# Designing a minibinder against CheW

The target is the chemotaxis protein CheW from Oscillospiraceae.

Target sequence: MSNYTKEENKDFVSAGGEVLLFTIDNVVYGIEIKYINEIIGIEQITVVPRVPDYIKGIINLRGKTVPIISVRRRFGQEEIPYDERTCIIVLEFENGEQAGIIVDRVREVTQAKPGEICSTPVNKNVNTNHYIKNIIENSEGIKLLLNCEKLVMEQ

Starting binder, 79 residues: DLRVTYSETIEELPDGRVRLTADLHYSFPSDDDGDTPYPRSVRSFSLTFARRFEDFYAKIFEKLVKYFERRAERALEAQ

Nothing here was measured: every structure and outcome is a computed prediction.

Design 1. What happens with histidine in place of Tyr67? On the binder's helix, this tyrosine rests against the target's Ile33 and Lys34. Result: The design ranks lower than the starting binder, which remains the baseline. Histidine keeps the Ile33 contact and hydrogen-bonds to CheW's Glu18, but leaves Lys34. The smaller ring probably covers this patch less well.

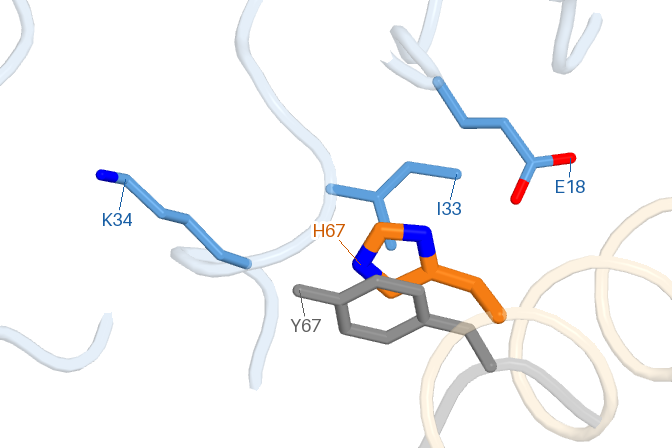
Histidine in place of Tyr67 near Glu18, Ile33 and Lys34, with the old side chain gray, the new one orange and target residues blue. Throughout, dashed lines are the polar contacts of just the one model drawn; the text follows the consensus of the predictions, so the two can differ.

Design 2. How about isoleucine in place of Arg17, alanine in place of Arg43 and isoleucine in place of Arg52? Arg17, on the binder's second strand, forms a salt bridge with CheW's Glu43, as does the loop residue Arg52 with Glu84. Arg43, on the fourth strand, hydrogen-bonds to the target backbone at Lys34 and Ile36. Result: Binding is predicted to diminish sharply, and no reliable complex emerges. Nonpolar side chains cannot make these bonds, though which loss matters most is unknown.

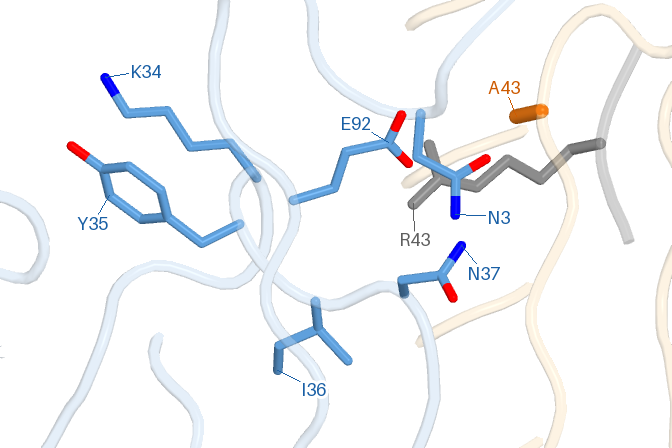
Alanine in place of Arg43, with target residues Lys34, Ile36 and Asn37.

Design 3. What does proline in place of Tyr67 do? The mutation again replaces the ring lying on the target's Ile33 and Lys34. Result: This one ranks far lower, with its placement uncertain. Proline lacks both an aromatic ring and the backbone NH a helix needs, so packing and fold may suffer together.

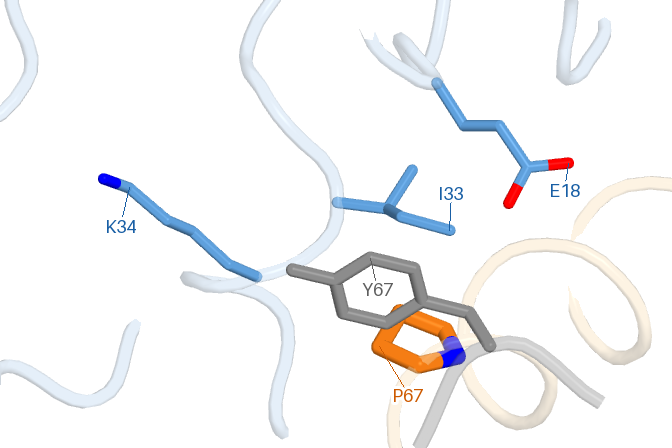
Proline in place of Tyr67, overlaid on the baseline pose near target residues Glu18, Ile33 and Lys34.

Design 4. And alanine in place of Leu64? This leucine reaches from the binder's helix to CheW's Ile33 and Ile36. Result: The mutation is predicted to diminish binding greatly, leaving no dependable pose. A methyl group is probably too short to reach those isoleucines, opening a gap in a hydrophobic patch.

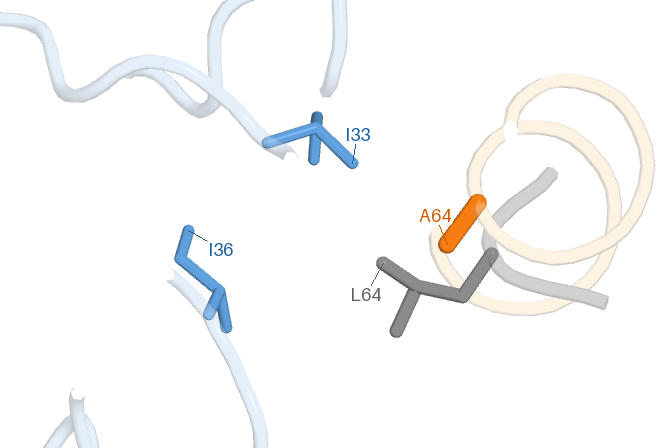
Alanine in place of Leu64, beside the target's Ile33 and Ile36.

Design 5. What follows from alanine in place of Leu47? The leucine sits on the binder's fourth strand, which pairs with a CheW strand, and contacts the target's Ile39. Result: The design ranks lower. Alanine only grazes Ile39. The binder's Ser46 also loses its backbone pairing with Asn37, and Thr48 its contact with Ile40, although Phe68 picks up Ile33. Nonpolar bulk here seems to steady the paired strands.

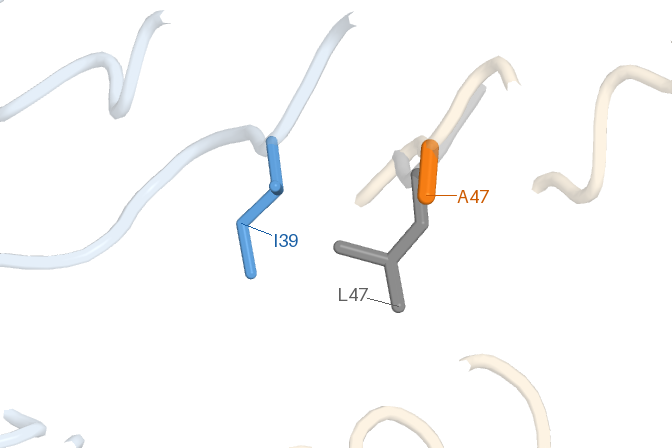
Alanine in place of Leu47, next to the target's Ile39.

Design 6. How does tyrosine in place of Phe68 fare? This helix phenylalanine leans on CheW's Lys34. Result: It ranks far lower, and the binder has no clear placement. The only addition is a hydroxyl group, which may lack room or a bonding partner, but the contacts don't settle the cause.

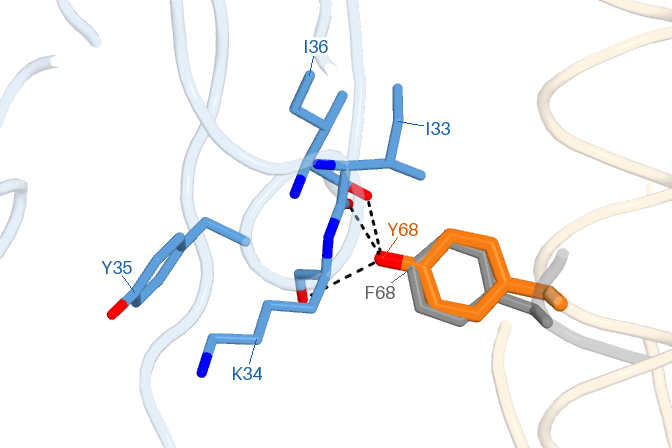
Tyrosine in place of Phe68, with target residues Ile33 through Ile36.

Design 7. What about alanine in place of Leu47, methionine in place of Phe56 and arginine in place of Tyr57? Leu47 meets the target's Ile39. On the helix, Phe56 covers CheW's Val106 and Arg107, while Tyr57 just brushes Ile39, Cys87 and Val106. Result: Together they are predicted to diminish binding steeply, with no trustworthy complex. Ala47 alone costs less, so the helix mutations probably add harm, perhaps by removing rings and putting a charge near nonpolar surface.

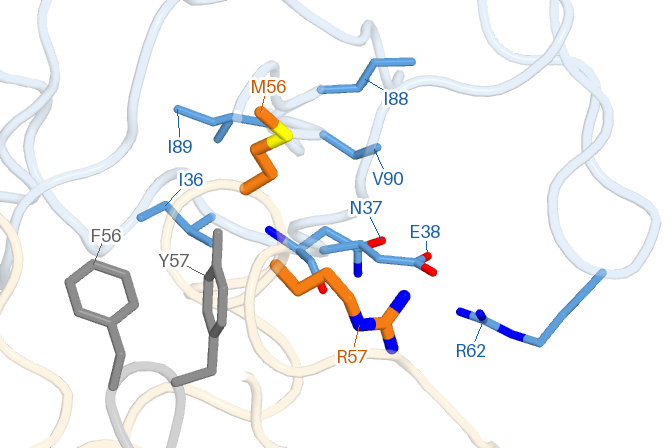
Methionine in place of Phe56 and arginine in place of Tyr57, overlaid on the baseline pose with target residues including Asn37, Glu38 and Ile88.

Design 8. What is the effect of arginine in place of Phe45? This residue of the binder's pairing strand lies against CheW's Asn37. Result: The design ranks far lower and finds no convincing pose. A long, charged side chain may be hard to accommodate where the strands meet.

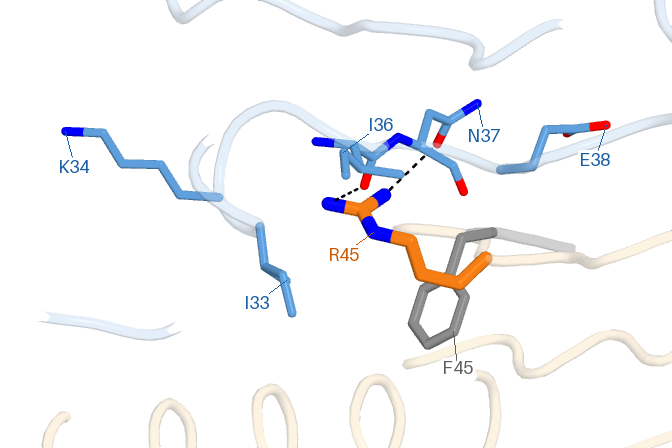
Arginine in place of Phe45, with target residues Ile36, Asn37 and Glu38.

Design 9. What comes of histidine in place of each of Phe56, Tyr67 and Phe68? Along the binder's helix, these rings respectively touch the target's Val106 and Arg107, Ile33 and Lys34, and Lys34. Result: The trio ranks lower. His56 hydrogen-bonds to CheW's backbone at Val106 and Arg107, His67 to Glu18, and His68 to the Ile36 backbone. The binder's Arg71 gains a bond to the Lys34 backbone, while Lys63 loses its bond to Val109. The new polar contacts apparently fail to repay the lost hydrophobic cover.

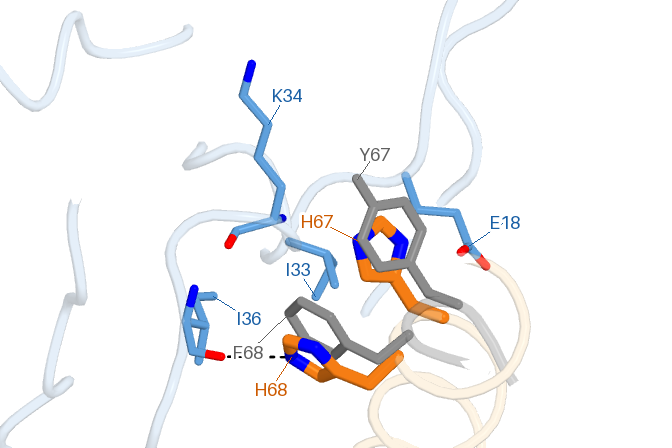
Histidine in place of Tyr67 and Phe68, near target residues Glu18, Ile33, Lys34 and Ile36.

Design 10. How does the binder respond to glutamine in place of Tyr67? The baseline still has that tyrosine against CheW's Ile33 and Lys34. Result: Glutamine is predicted to diminish binding severely, and the pose becomes unreliable. It suits helices but has no ring. Alongside the histidine and proline results, this suggests that the site prefers a broad aromatic face.

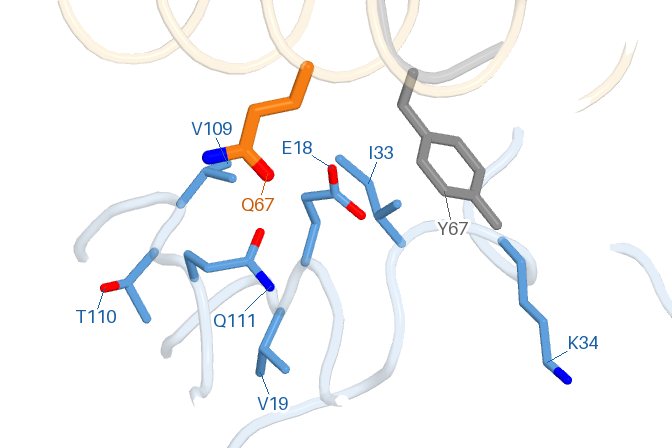
Glutamine in place of Tyr67, with target residues including Glu18, Ile33 and Lys34.

Design 11. What happens with asparagine in place of Arg43, valine in place of Tyr57 and phenylalanine in place of Ile60? Arg43 bonds to the target backbone at Lys34 and Ile36. On the helix, Tyr57 skims CheW's Ile39, Cys87 and Val106, and Ile60 contacts Val109. Result: The combination ranks far lower, without a credible complex. Asparagine may be too short, valine is a poor helix former, and phenylalanine could crowd the interface, but their effects can't be separated.

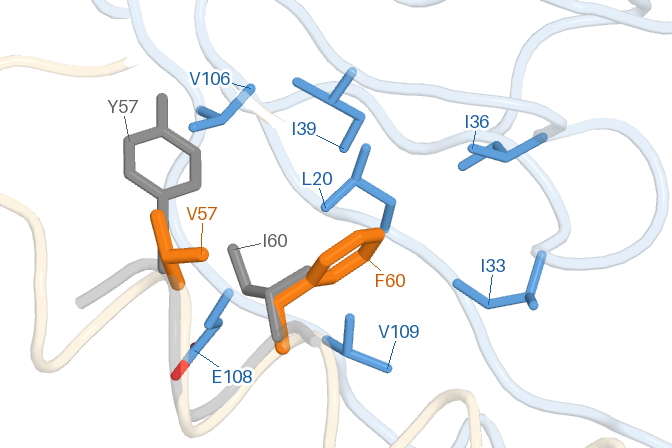
Phenylalanine in place of Ile60 and valine in place of Tyr57, with target residues including Ile39, Val106 and Val109.

Design 12. How about phenylalanine in place of Leu47? This is the strand leucine that meets the target's Ile39. Result: The ranking is essentially unchanged, so the baseline keeps leucine. The ring still contacts Ile39, while the binder's Ser46 no longer nestles against CheW's Glu38. The position seems to accept extra nonpolar bulk without profiting from it.

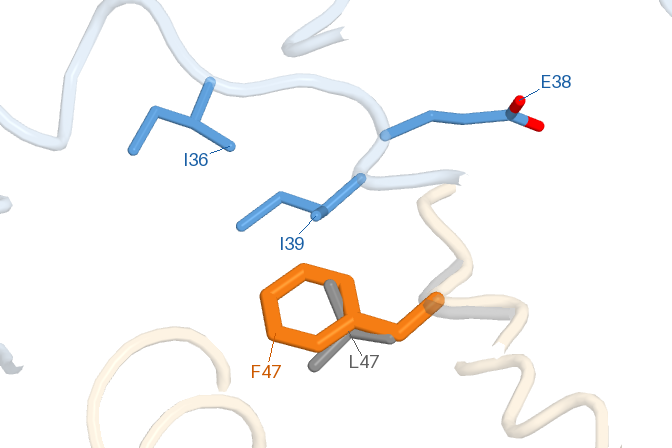
Phenylalanine in place of Leu47, near target residues Ile36, Glu38 and Ile39.

Design 13. What does isoleucine in place of Phe45 do? The phenylalanine projects from the pairing strand to touch CheW's Asn37. Result: Isoleucine is predicted to boost binding substantially, and this design becomes the baseline. The contacts don't explain the gain: Ile45 only brushes the target's Ile36 and Asn37, and the binder's Ser46 loses its hydrogen bond to Glu38. Beta-branched residues favor strands, so isoleucine may steady this one while staying nonpolar, unlike arginine.

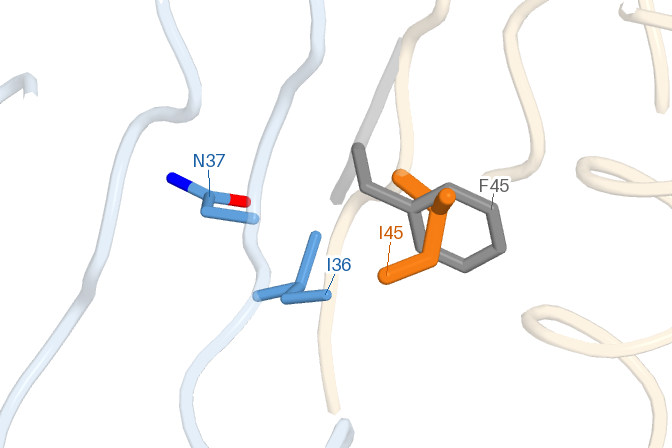
Isoleucine in place of Phe45, beside the target's Ile36 and Asn37.

Design 14. What about lysine in place of Arg43, tyrosine in place of Leu64 and asparagine in place of Phe68? In the Ile45 baseline, Arg43 bonds to CheW's Ile36 backbone, Leu64 contacts its Ile33 and Ile36, and Phe68 its Lys34. Result: This design ranks far lower, with no well-defined placement. Tyr64 may overfill the hydrophobic patch while Asn68 uncovers its edge, though no mutation is tested alone here.

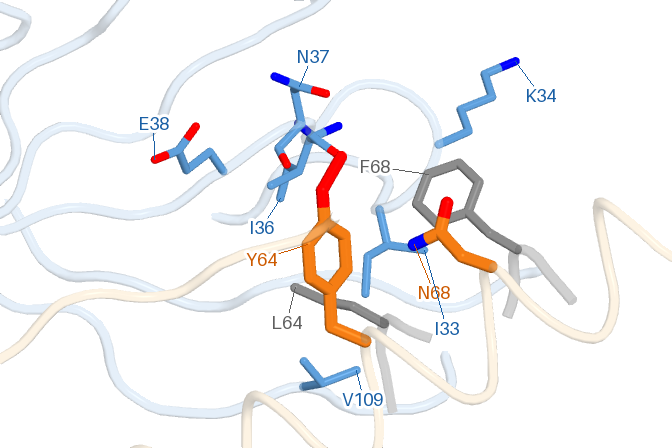
Tyrosine in place of Leu64 and asparagine in place of Phe68, with target residues including Ile33, Lys34 and Ile36.

Design 15. What follows from lysine in place of Arg43, valine in place of Leu47 and lysine in place of Arg52? The outgoing residues respectively bond to the target's Ile36 backbone, touch Ile39 and form a salt bridge with Glu84. Result: The design ranks higher, and all three mutations join Ile45 in the baseline. Those contacts survive, Lys43 adds a hydrogen bond to CheW's Asn37, and the binder's Phe68 gains Ile33. The lysines preserve charge and valine suits a strand, which may help, but the credit belongs to the group.

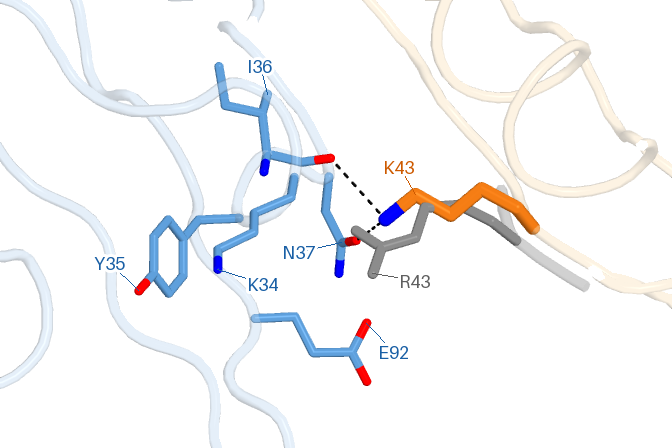
Lysine in place of Arg43, with target residues including Lys34, Ile36 and Asn37.

Design 16. And threonine in place of Ser44? In the current baseline, this strand serine makes only glancing contact with CheW's Asn37. Result: The ranking holds about level, and serine stays. Threonine is just as distant from Asn37, so its extra methyl probably finds little to engage.

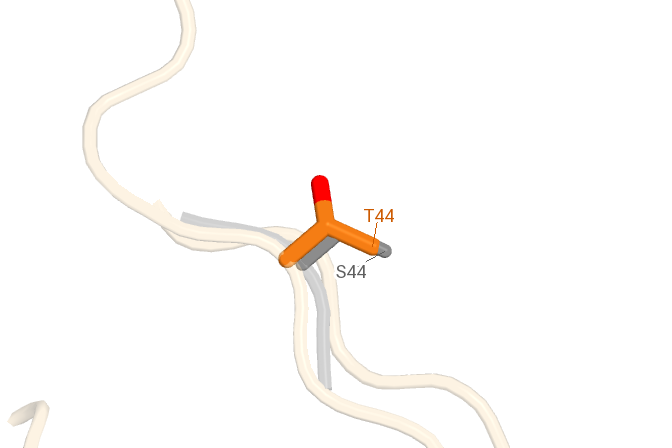
Threonine in place of Ser44, with no target residue near enough to draw.

Design 17. What is the effect of asparagine in place of Lys43, methionine in place of Thr48 and aspartate in place of Phe68? Lys43 bonds to the target's Ile36 backbone and Asn37. Thr48, on the same strand, pairs with the Ile39 backbone and touches Ile40, while Phe68 covers Ile33 and Lys34. Result: The set is predicted to diminish binding markedly. The binder shifts, and although Met48 keeps threonine's contacts, Asn43 and Asp68 only graze CheW. The binder's Arg17 loses its salt bridge to Glu43, and Tyr67 leaves Glu18. Shortening residue 43 and charging residue 68 are plausible causes, though neither is isolated.

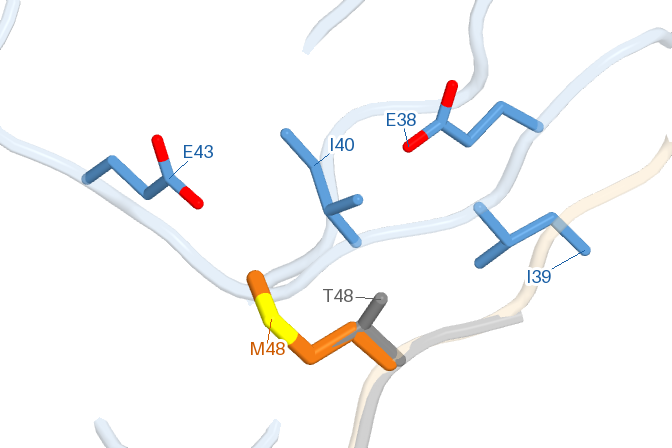
Methionine in place of Thr48, with target residues Glu38, Ile39, Ile40 and Glu43.

The best overall is design 15, which carries Lys43, Ile45, Val47 and Lys52. It ranks far higher than the starting binder, and its interface is predicted with confidence.

Final sequence: DLRVTYSETIEELPDGRVRLTADLHYSFPSDDDGDTPYPRSVKSISVTFARKFEDFYAKIFEKLVKYFERRAERALEAQ

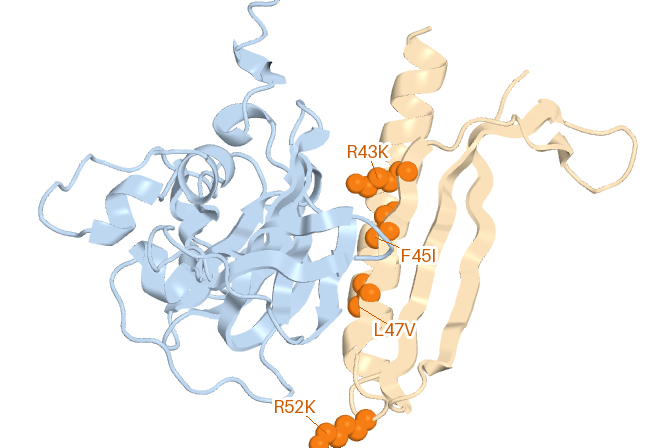
The final complex, with CheW pale blue, the binder pale orange and side chains that differ from the start as orange spheres.

What does CheW want from a binder? The predictions favor a strand whose Ser46 and Thr48 pair with the target backbone at Asn37 and Ile39. On that strand, they prefer isoleucine at binder position 45 and a nonpolar side chain larger than alanine at 47.

Along the binder's helix, they favor keeping Leu64 against CheW's Ile33 and Ile36, and Tyr67 and Phe68 over its Ile33 and Lys34. Phe56, Tyr57 and Ile60 extend the contact, though none is tested alone. Long, positively charged side chains also appear useful, on evidence from combined mutations: binder position 43 reaches the target's Ile36 backbone, while 17 and 52 pair with Glu43 and Glu84.

The predictions argue against arginine at binder position 45, alanine at 47 or 64, histidine, glutamine or proline at 67, and tyrosine at 68. They give no reason to trade the helix's hydrophobic packing for extra hydrogen bonds.